# Fitting a nanobody to a tetratricopeptide repeat protein

This site on a tetratricopeptide repeat protein from Bacteroidota posed a mixed chemical problem. Its helices presented aromatic and aliphatic side chains among charges of both signs, so a binder had to cover greasy surface without stranding a charged group. Every structure here, and every gain, loss or tie in binding, was computed rather than measured.

Target sequence: MASFERIEQIKTFLEKTPEDAFLNYALAIEYIALNKDDEAKSIFVKLIEVQPDYFATYYHLAKLYEREANDSKAIATYEAGINVTKRLGEKHALSELSAALEELTF

Starting nanobody (VHH): EVQLQASGGGLVQPGGSLRLSCAASGITVDSYEMSWYRQAPGKQREVVATILRDGRIYYQDSVEGRFTISRDMAKNTVYLQMNSLKPEDTAVYFCNAIYLGRERLDYWGQGTQVTVSS

Here is the predicted structure of the unmutated complex.
């Protein structure tokens, strides 16, 4: 399905639940698919501010910072996600974040 | 191989009911976001209902209260119970499975025609 159609449908659902973490996350992922990194980053930054325990955000936000060559923010974002996933016991996400951080700092 | 097989469409009078089924293979329906979309002639495809992995459900305003999405893990099937059908519900209905991890995986079934006419 075209990402345009999905974006409009997600926005329709967000009218009912504008702060829903999953829906905002899904919207940001669709923006990435359209190469709209600034829009996705804005959503992810807000998600971390409002719902820091929604750990799916950290990997993608850090990757966005890497794409704009802001390695210091990428590293900080990976480290924040590692701390959250450790606290929450999310072993798979922790492993993915750790591996990405190691790859970036190697 | 992932397959989503939608069925249950047909011709029904206004006020009638239909139940659509989306039988999945190659995935488990509780591991994906499962959605029903519809497309009327000459219109853009639109989401009708979504059930998330954790069971939260979203409906388009025009169908809320009339349609019910559900899933049966034993049959690996997602349903759309459509009640109080109106002519404006006439469309091809599609089921969709999305996984939003590090990778985005997106699968579509074939459509099933629903026609509401007297």
């Amino acid at each position: 399905m075209a990402s345009f159609e999905r974006i409009e449908q997600i926005k329709t659902f967000l009218e009912k639940t504008p702060e829903d973490a999953f829906l905002n996350y899904a919207l940001a992922i669709e923006y990435i698919a359209l190469n709209k990194d600034d829009e996705a980053k804005s959503i992810f930054v807000k998600l971390i501010e409002v719902q820091p325990d929604y750990f799916a955000t950290y990997y993608h936000l850090a990757k966005l910072y890497e794409r704009e060559a802001n390695d210091s923010k990428a590293i900080a974002t990976y480290e924040a996600g590692i701390n959250v996933t450790k606290r929450l016991g999310e072993k798979h996400a922790l492993s993915e974040l750790s591996a990405a951080l190691e790859e970036l700092t190697f | 191989e992932v397959q989503l097989q939608a069925s249950g469409g047909g011709l029904v009078q206004p006020g009638g009911s239909l139940r659509l089924s989306c039988a999945a293979s190659g995935i488990t329906v509780d591991s994906y976001e499962m959605s029903w979309y519809r497309q009327a002639p000459g219109k853009q495809r639109e989401v009708v209902a979504t059930i998330l992995r954790d069971g939260r459900i979203y409906y388009q305003d025009s169908v809320e209260g009339r349609f019910t999405i559900s899933r049966d893990m034993a049959k690996n099937t997602v349903y759309l119970q459509m009640n109080s059908l109106k002519p404006e519900d006439t469309a091809v209905y599609f089921c969709n499975a999305i996984y939003l991890g590090r990778e985005r995986l997106d699968y579509w079934g074939q459509g099933t025609q629903v026609t509401v006419s007297s």

Numbering runs sequentially along each chain, not by an antibody scheme. At the start, the binder's CDR2 loop lay against target Phe13, Asp20, Phe22 and Leu23, while CDR3 reached from target Arg6 to Glu96. Each variant was built on the current lead, the best design up to that point.

## 1. Y59F and D106E

Binder Tyr59 in CDR2 had made a backbone hydrogen bond to target Lys16, and Asp106 in CDR3 had grazed target Met1. Against the starting design, the pair likely won on predicted binding and became the current lead. Phe59 only brushed target Phe13, and Glu106 still grazed Met1. These contacts did not explain the gain, and neither swap could be credited alone.

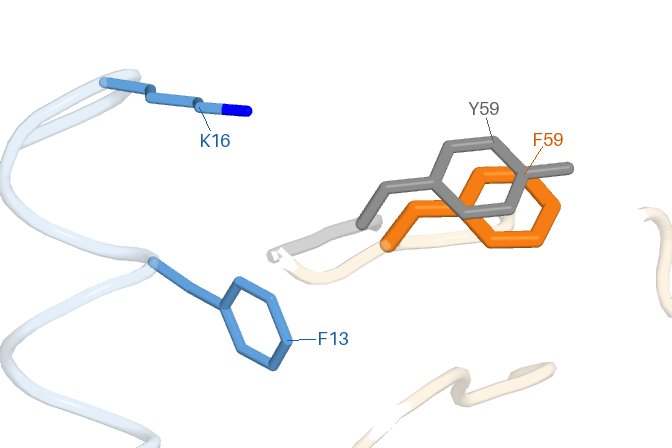
Y59F near target Phe13 and Lys16, with the old side chain gray, the new one orange and target residues blue. Each close-up shows one of several predicted models, with close polar atoms joined by dashes; the description keeps to bonds found in a majority of the models.

## 2. Y58E and L100F

Binder Tyr58 in CDR2 had rested on target Phe13 and Leu23 and hydrogen-bonded to Asp20. Leu100 in CDR3 had nestled among target Phe22, Tyr25, Ala26 and Ile29. The swaps gave a predicted binder far poorer than the current lead. No reliable complex emerged. A carboxylate beside Asp20, a bulky ring in the leucine's place, or both may have been responsible.

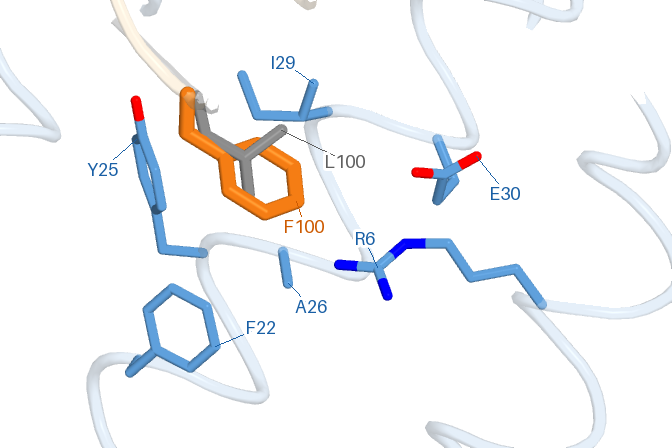
L100F, overlaid on the earlier design's pose, near target Phe22, Tyr25, Ala26 and Ile29.

## 3. Y58S, F59Y and I98F

Binder Tyr58 had engaged target Phe13, Asp20 and Leu23, Phe59 had brushed Phe13, and Ile98 in CDR3 had leaned on target Arg6. This variant lost a great deal of predicted affinity and could not be placed with confidence. Serine probably left hydrophobic surface uncovered, although crowding by Phe98 was also possible.

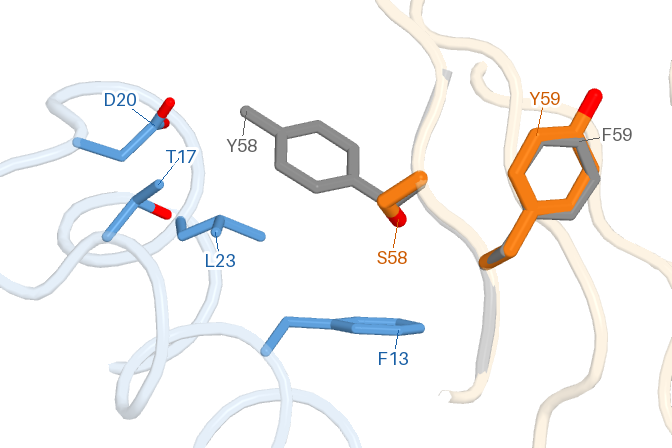
Y58S and F59Y, overlaid on the earlier design's pose, near target Phe13, Asp20 and Leu23.

## 4. L52I

Binder Leu52 in CDR2 had sat against target Phe22. Against the current lead, L52I won on computed binding by a wide margin and was carried forward.

Ile52 met the same ring, but its neighbours gained contacts: binder Tyr58 now also pressed on target Asp20 and Phe22, and the Phe59 backbone bonded to target Lys16. Isoleucine branches closer to the backbone than leucine does, and that shape may have seated the whole loop more snugly.

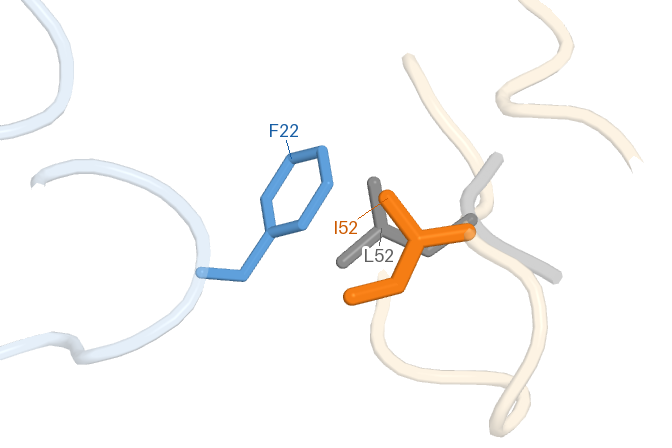
L52I beside target Phe22.

## 5. L100F and R102G

Binder Leu100 had touched target Phe22, Tyr25, Ala26 and Ile29. Arg102, also in CDR3, had lain against target Tyr59 and formed a salt bridge with Glu96. With both swaps, the binder was predicted to be far poorer than the current lead.

Phe100 kept Phe22 and Tyr25 but missed Ala26 and Ile29, while Gly102 offered Glu96 only a backbone hydrogen bond. A poorer hydrophobic fit and the lost charge pair could each have contributed.

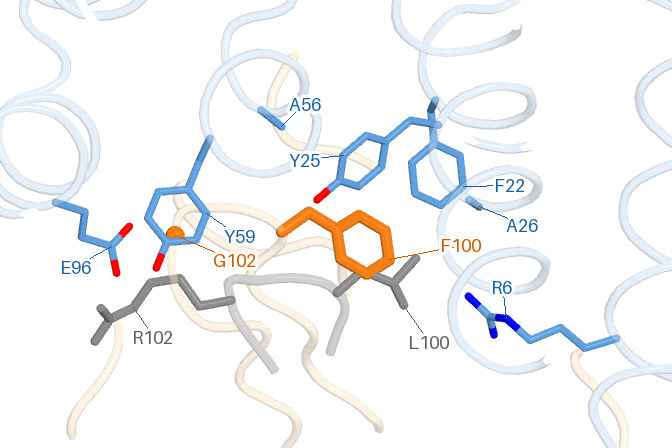
L100F and R102G with target Phe22, Tyr25, Ala26, Tyr59 and Glu96.

## 6. S31T and I98V

Binder Ser31 in CDR1 had made no lasting contact, and Ile98 had leaned on target Arg6. The variant roughly kept its predicted affinity and was not adopted. Thr31 also stayed free of the target, and Val98 still reached Arg6, suggesting that isoleucine's extra carbon added little.

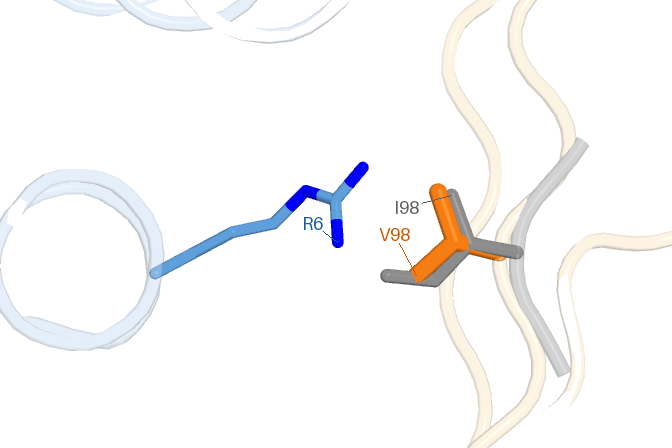
I98V beside target Arg6.

## 7. E33D and G101V

Binder Glu33 in CDR1 had formed a salt bridge with target Arg6 and touched Phe22. The backbone of Gly101 in CDR3 had bonded to target His60. Against the current lead, the pair likely lost on modelled binding.

The shorter Asp33 kept Phe22 but dropped the salt bridge, and binder Tyr37 hydrogen-bonded to Arg6. Val101 made backbone bonds to target Tyr25 and His60. The cost may have come from leaving Arg6 without an acidic partner, or from restricting the loop at its glycine.

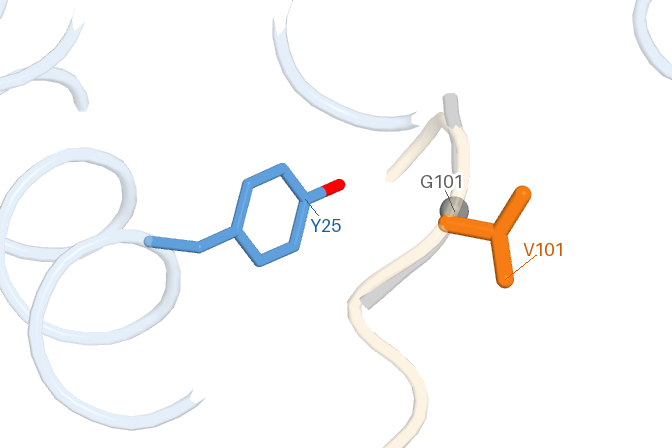
G101V beside target Tyr25.

## 8. Y58F

Binder Tyr58 had lain against target Phe13, Asp20, Phe22 and Leu23, with a hydrogen bond to Asp20. Removing its hydroxyl gave a binder predicted to be poorer than the current lead. Phe58 retained only Phe13 and Leu23, and the neighbouring backbone bond to target Lys16 disappeared. This single swap suggested that the hydroxyl both satisfied Asp20 and held the ring in position.

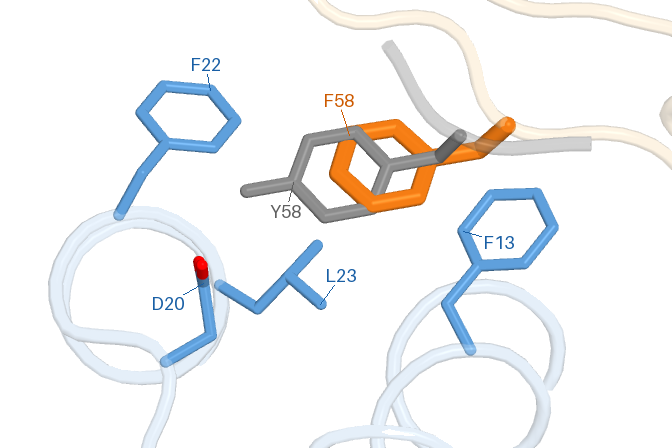
Y58F among target Phe13, Asp20, Phe22 and Leu23.

## 9. F59Y

Binder Phe59 had bonded to target Lys16 through its backbone. The F59Y variant kept about the same computed affinity, and the current lead stood. Tyr59 only skimmed target Phe13 and Lys16. Either ring seemed acceptable, which hinted that D106E had mattered more in the first variant, though it was never tested alone.

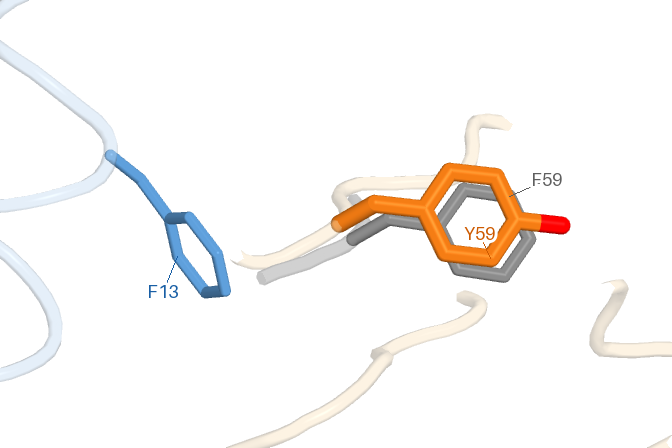
F59Y beside target Phe13.

## 10. I98V

Binder Ile98, which had rested on target Arg6, was now shortened on its own. Against the current lead, I98V likely tied on predicted binding and was not kept. Valine preserved the contact, so a smaller branched side chain appeared sufficient.

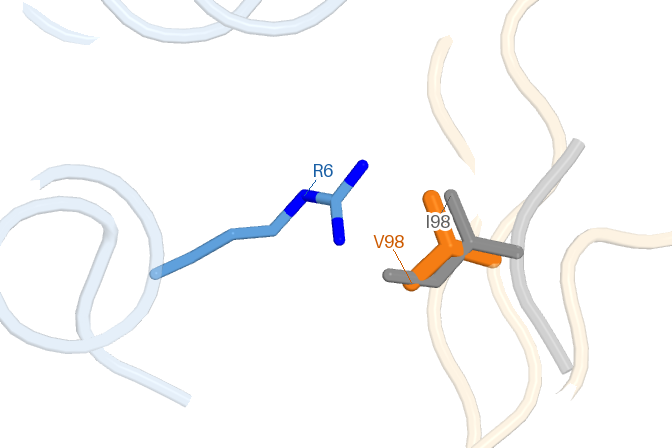
I98V with target Arg6.

## 11. R53S, F59Y and E103D

Binder Arg53 in CDR2 and Glu103 in CDR3 had lacked steady target partners, while the Phe59 backbone had bonded to target Lys16. Together the swaps gave a better predicted binder, which became the current lead.

Ser53 and Asp103 likewise found no partner, and Tyr59 kept the backbone bond, so the contacts left the gain unexplained. Since F59Y alone had been neutral, an indirect effect of the other swaps on loop shape or charge was plausible.

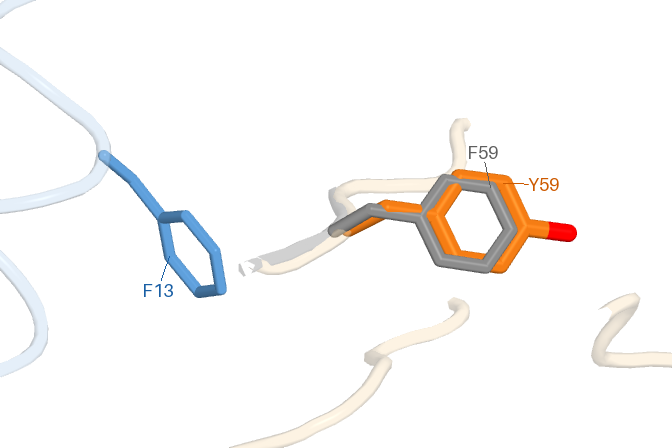
F59Y near target Phe13.

## 12. I98V

In the updated lead, binder Ile98 had still leaned on target Arg6. The I98V variant roughly held its modelled affinity and was set aside. Val98 made the same contact, so the tolerance apparently survived the changes nearby.

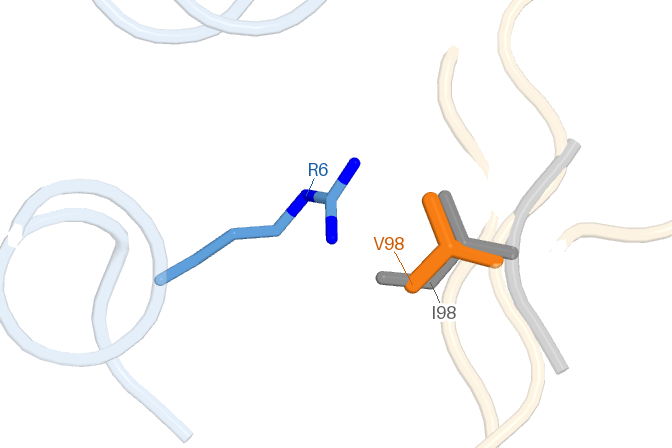
I98V next to target Arg6.

## 13. I98V and L105Y

Binder Ile98 had touched target Arg6, whereas Leu105 in CDR3 had no regular partner. Against the current lead, the pair likely tied on computed binding, and neither swap was retained. Val98 stayed on Arg6, and Tyr105 made no stable contact, which probably explained why the larger ring added nothing.

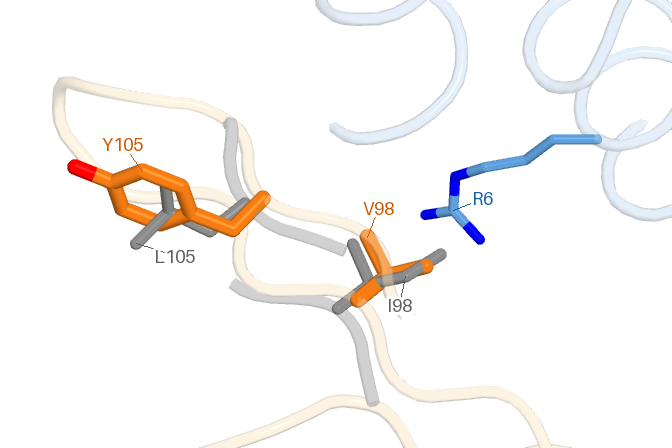
I98V and L105Y with target Arg6.

## 14. R56Y

Binder Arg56 in CDR2 had formed a salt bridge with target Asp20. R56Y gave a binder predicted to be on par with the current lead, which stayed in place. Tyr56 scarcely reached Asp20. The bridge thus seemed dispensable, perhaps because water competes well for such charge pairs.

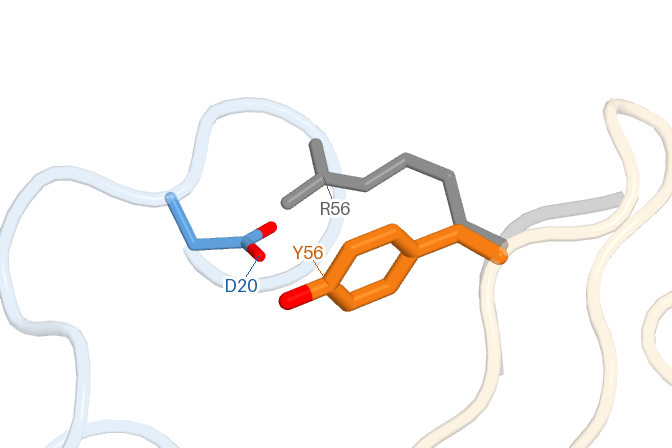
R56Y beside target Asp20.

## 15. I52R

Binder Ile52 had pressed against target Phe22. The I52R variant suffered a large loss of predicted affinity. No dependable pose was found, but a long, charged side chain probably could not be accommodated where a compact hydrocarbon had met the ring.

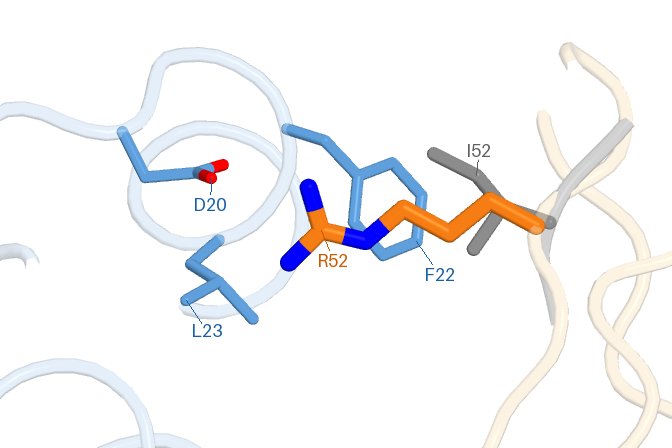
I52R, overlaid on the earlier design's pose, near target Asp20, Phe22 and Leu23.

## 16. Y59F, L100E and R104L

Binder Tyr59 had made its backbone bond to target Lys16, and Leu100 had covered the hydrophobic patch around target Ala26. Arg104 in CDR3 had formed a salt bridge with target Glu30, close to the like charge of Arg6. Against the current lead, the trio lost heavily on predicted binding.

The complex could not be modelled with confidence. Placing glutamate on a greasy patch was a likely cause, but its effect could not be separated from removing the Glu30 bridge.

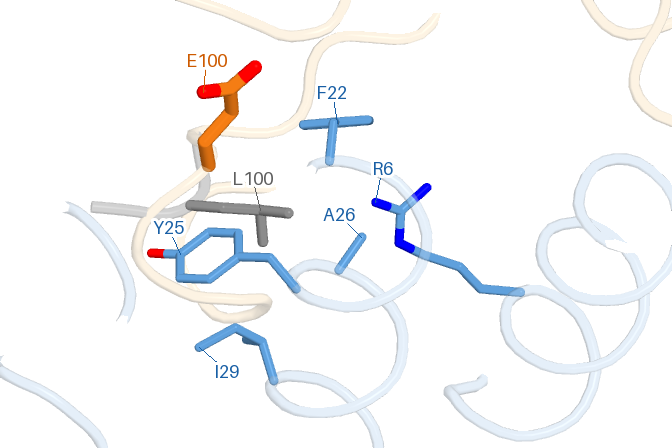
L100E, overlaid on the earlier design's pose, near target Phe22, Tyr25, Ala26 and Ile29.

## 17. I52L and I98V

Binder Ile52 had contacted target Phe22, and Ile98 target Arg6. These swaps gave a binder expected to be far poorer than the current lead.

Both contacts remained, yet binder Tyr58 no longer pressed on target Asp20 and Phe22, and framework Arg45 lost a backbone bond to target Gln9. I98V alone had been neutral in this lead, so leucine was the probable cause, mirroring variant 4.

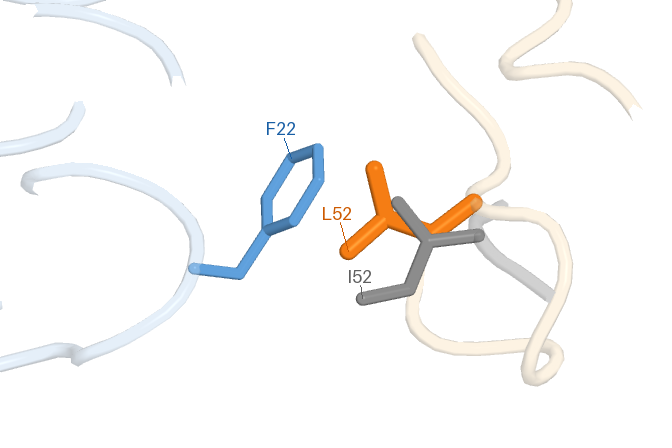
I52L beside target Phe22.

## 18. D30S and E33A

Binder Asp30 in CDR1 had no persistent contact, while Glu33 had paired with target Arg6 and touched Phe22. The variant kept roughly the same predicted affinity and was not adopted. Ser30 stayed free, and Ala33 still touched Phe22. Binder Glu106 took over the salt bridge to Arg6, which may have offset the missing acid.

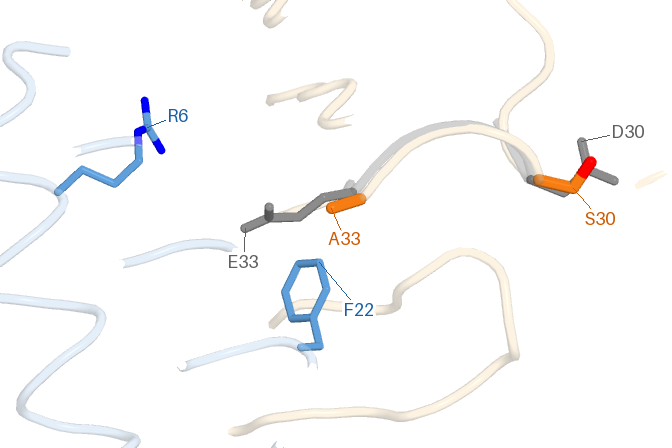
E33A and D30S with target Arg6 and Phe22.

## 19. E33V

Binder Glu33, the partner of target Arg6 and Phe22, was swapped alone. Against the current lead, E33V likely tied on modelled binding and was not kept. Val33 held Phe22, and binder Glu106 again paired with Arg6. No such replacement bridge had appeared in variant 7, consistent with Arg6 preferring an acidic partner from either position.

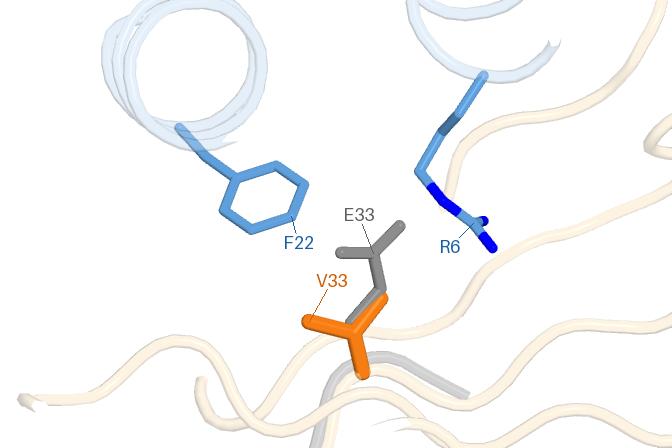
E33V with target Arg6 and Phe22.

## The resulting design

Variant 11 was the best overall, carrying L52I, R53S, E103D and D106E, with binder position 59 back at tyrosine. Its predicted binding was far better than the start's, and its interface was modelled with confidence.

Final sequence: EVQLQASGGGLVQPGGSLRLSCAASGITVDSYEMSWYRQAPGKQREVVATIISDGRIYYQDSVEGRFTISRDMAKNTVYLQMNSLKPEDTAVYFCNAIYLGRDRLEYWGQGTQVTVSS

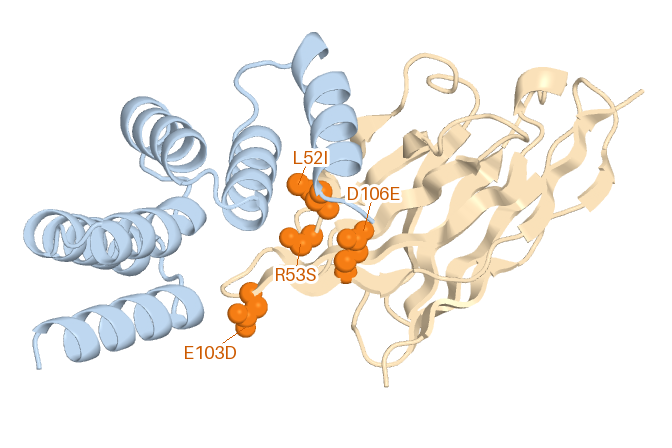
The whole final complex, with the target pale blue, the binder pale orange and side chains that differ from the start as orange spheres.

## What this target wants from a binder

The predictions favored a close hydrophobic fit around target Phe22. The clearest preferences were isoleucine at binder position 52 and tyrosine at 58, whose ring covered target Phe13 and Leu23 while its hydroxyl met Asp20. Leucine at binder position 100 also appeared central, although it was only replaced alongside other swaps. The same caveat applied to keeping binder Gly101, Arg102 and Arg104. Framework contacts, including binder Val47 on target Phe13 and binder Asp61 and Glu64 with target Lys16, went untested by any swap.

The models tolerated tyrosine at binder position 56, either aromatic ring tried at 59, and valine at 98. Alanine or valine served at 33 when binder Glu106 paired with target Arg6.

The predictions argued against arginine or even leucine at binder position 52, and against removing the hydroxyl or ring at 58. Less certainly, they disfavored aromatic or acidic side chains at 100 and leaving target Arg6 without an acidic partner.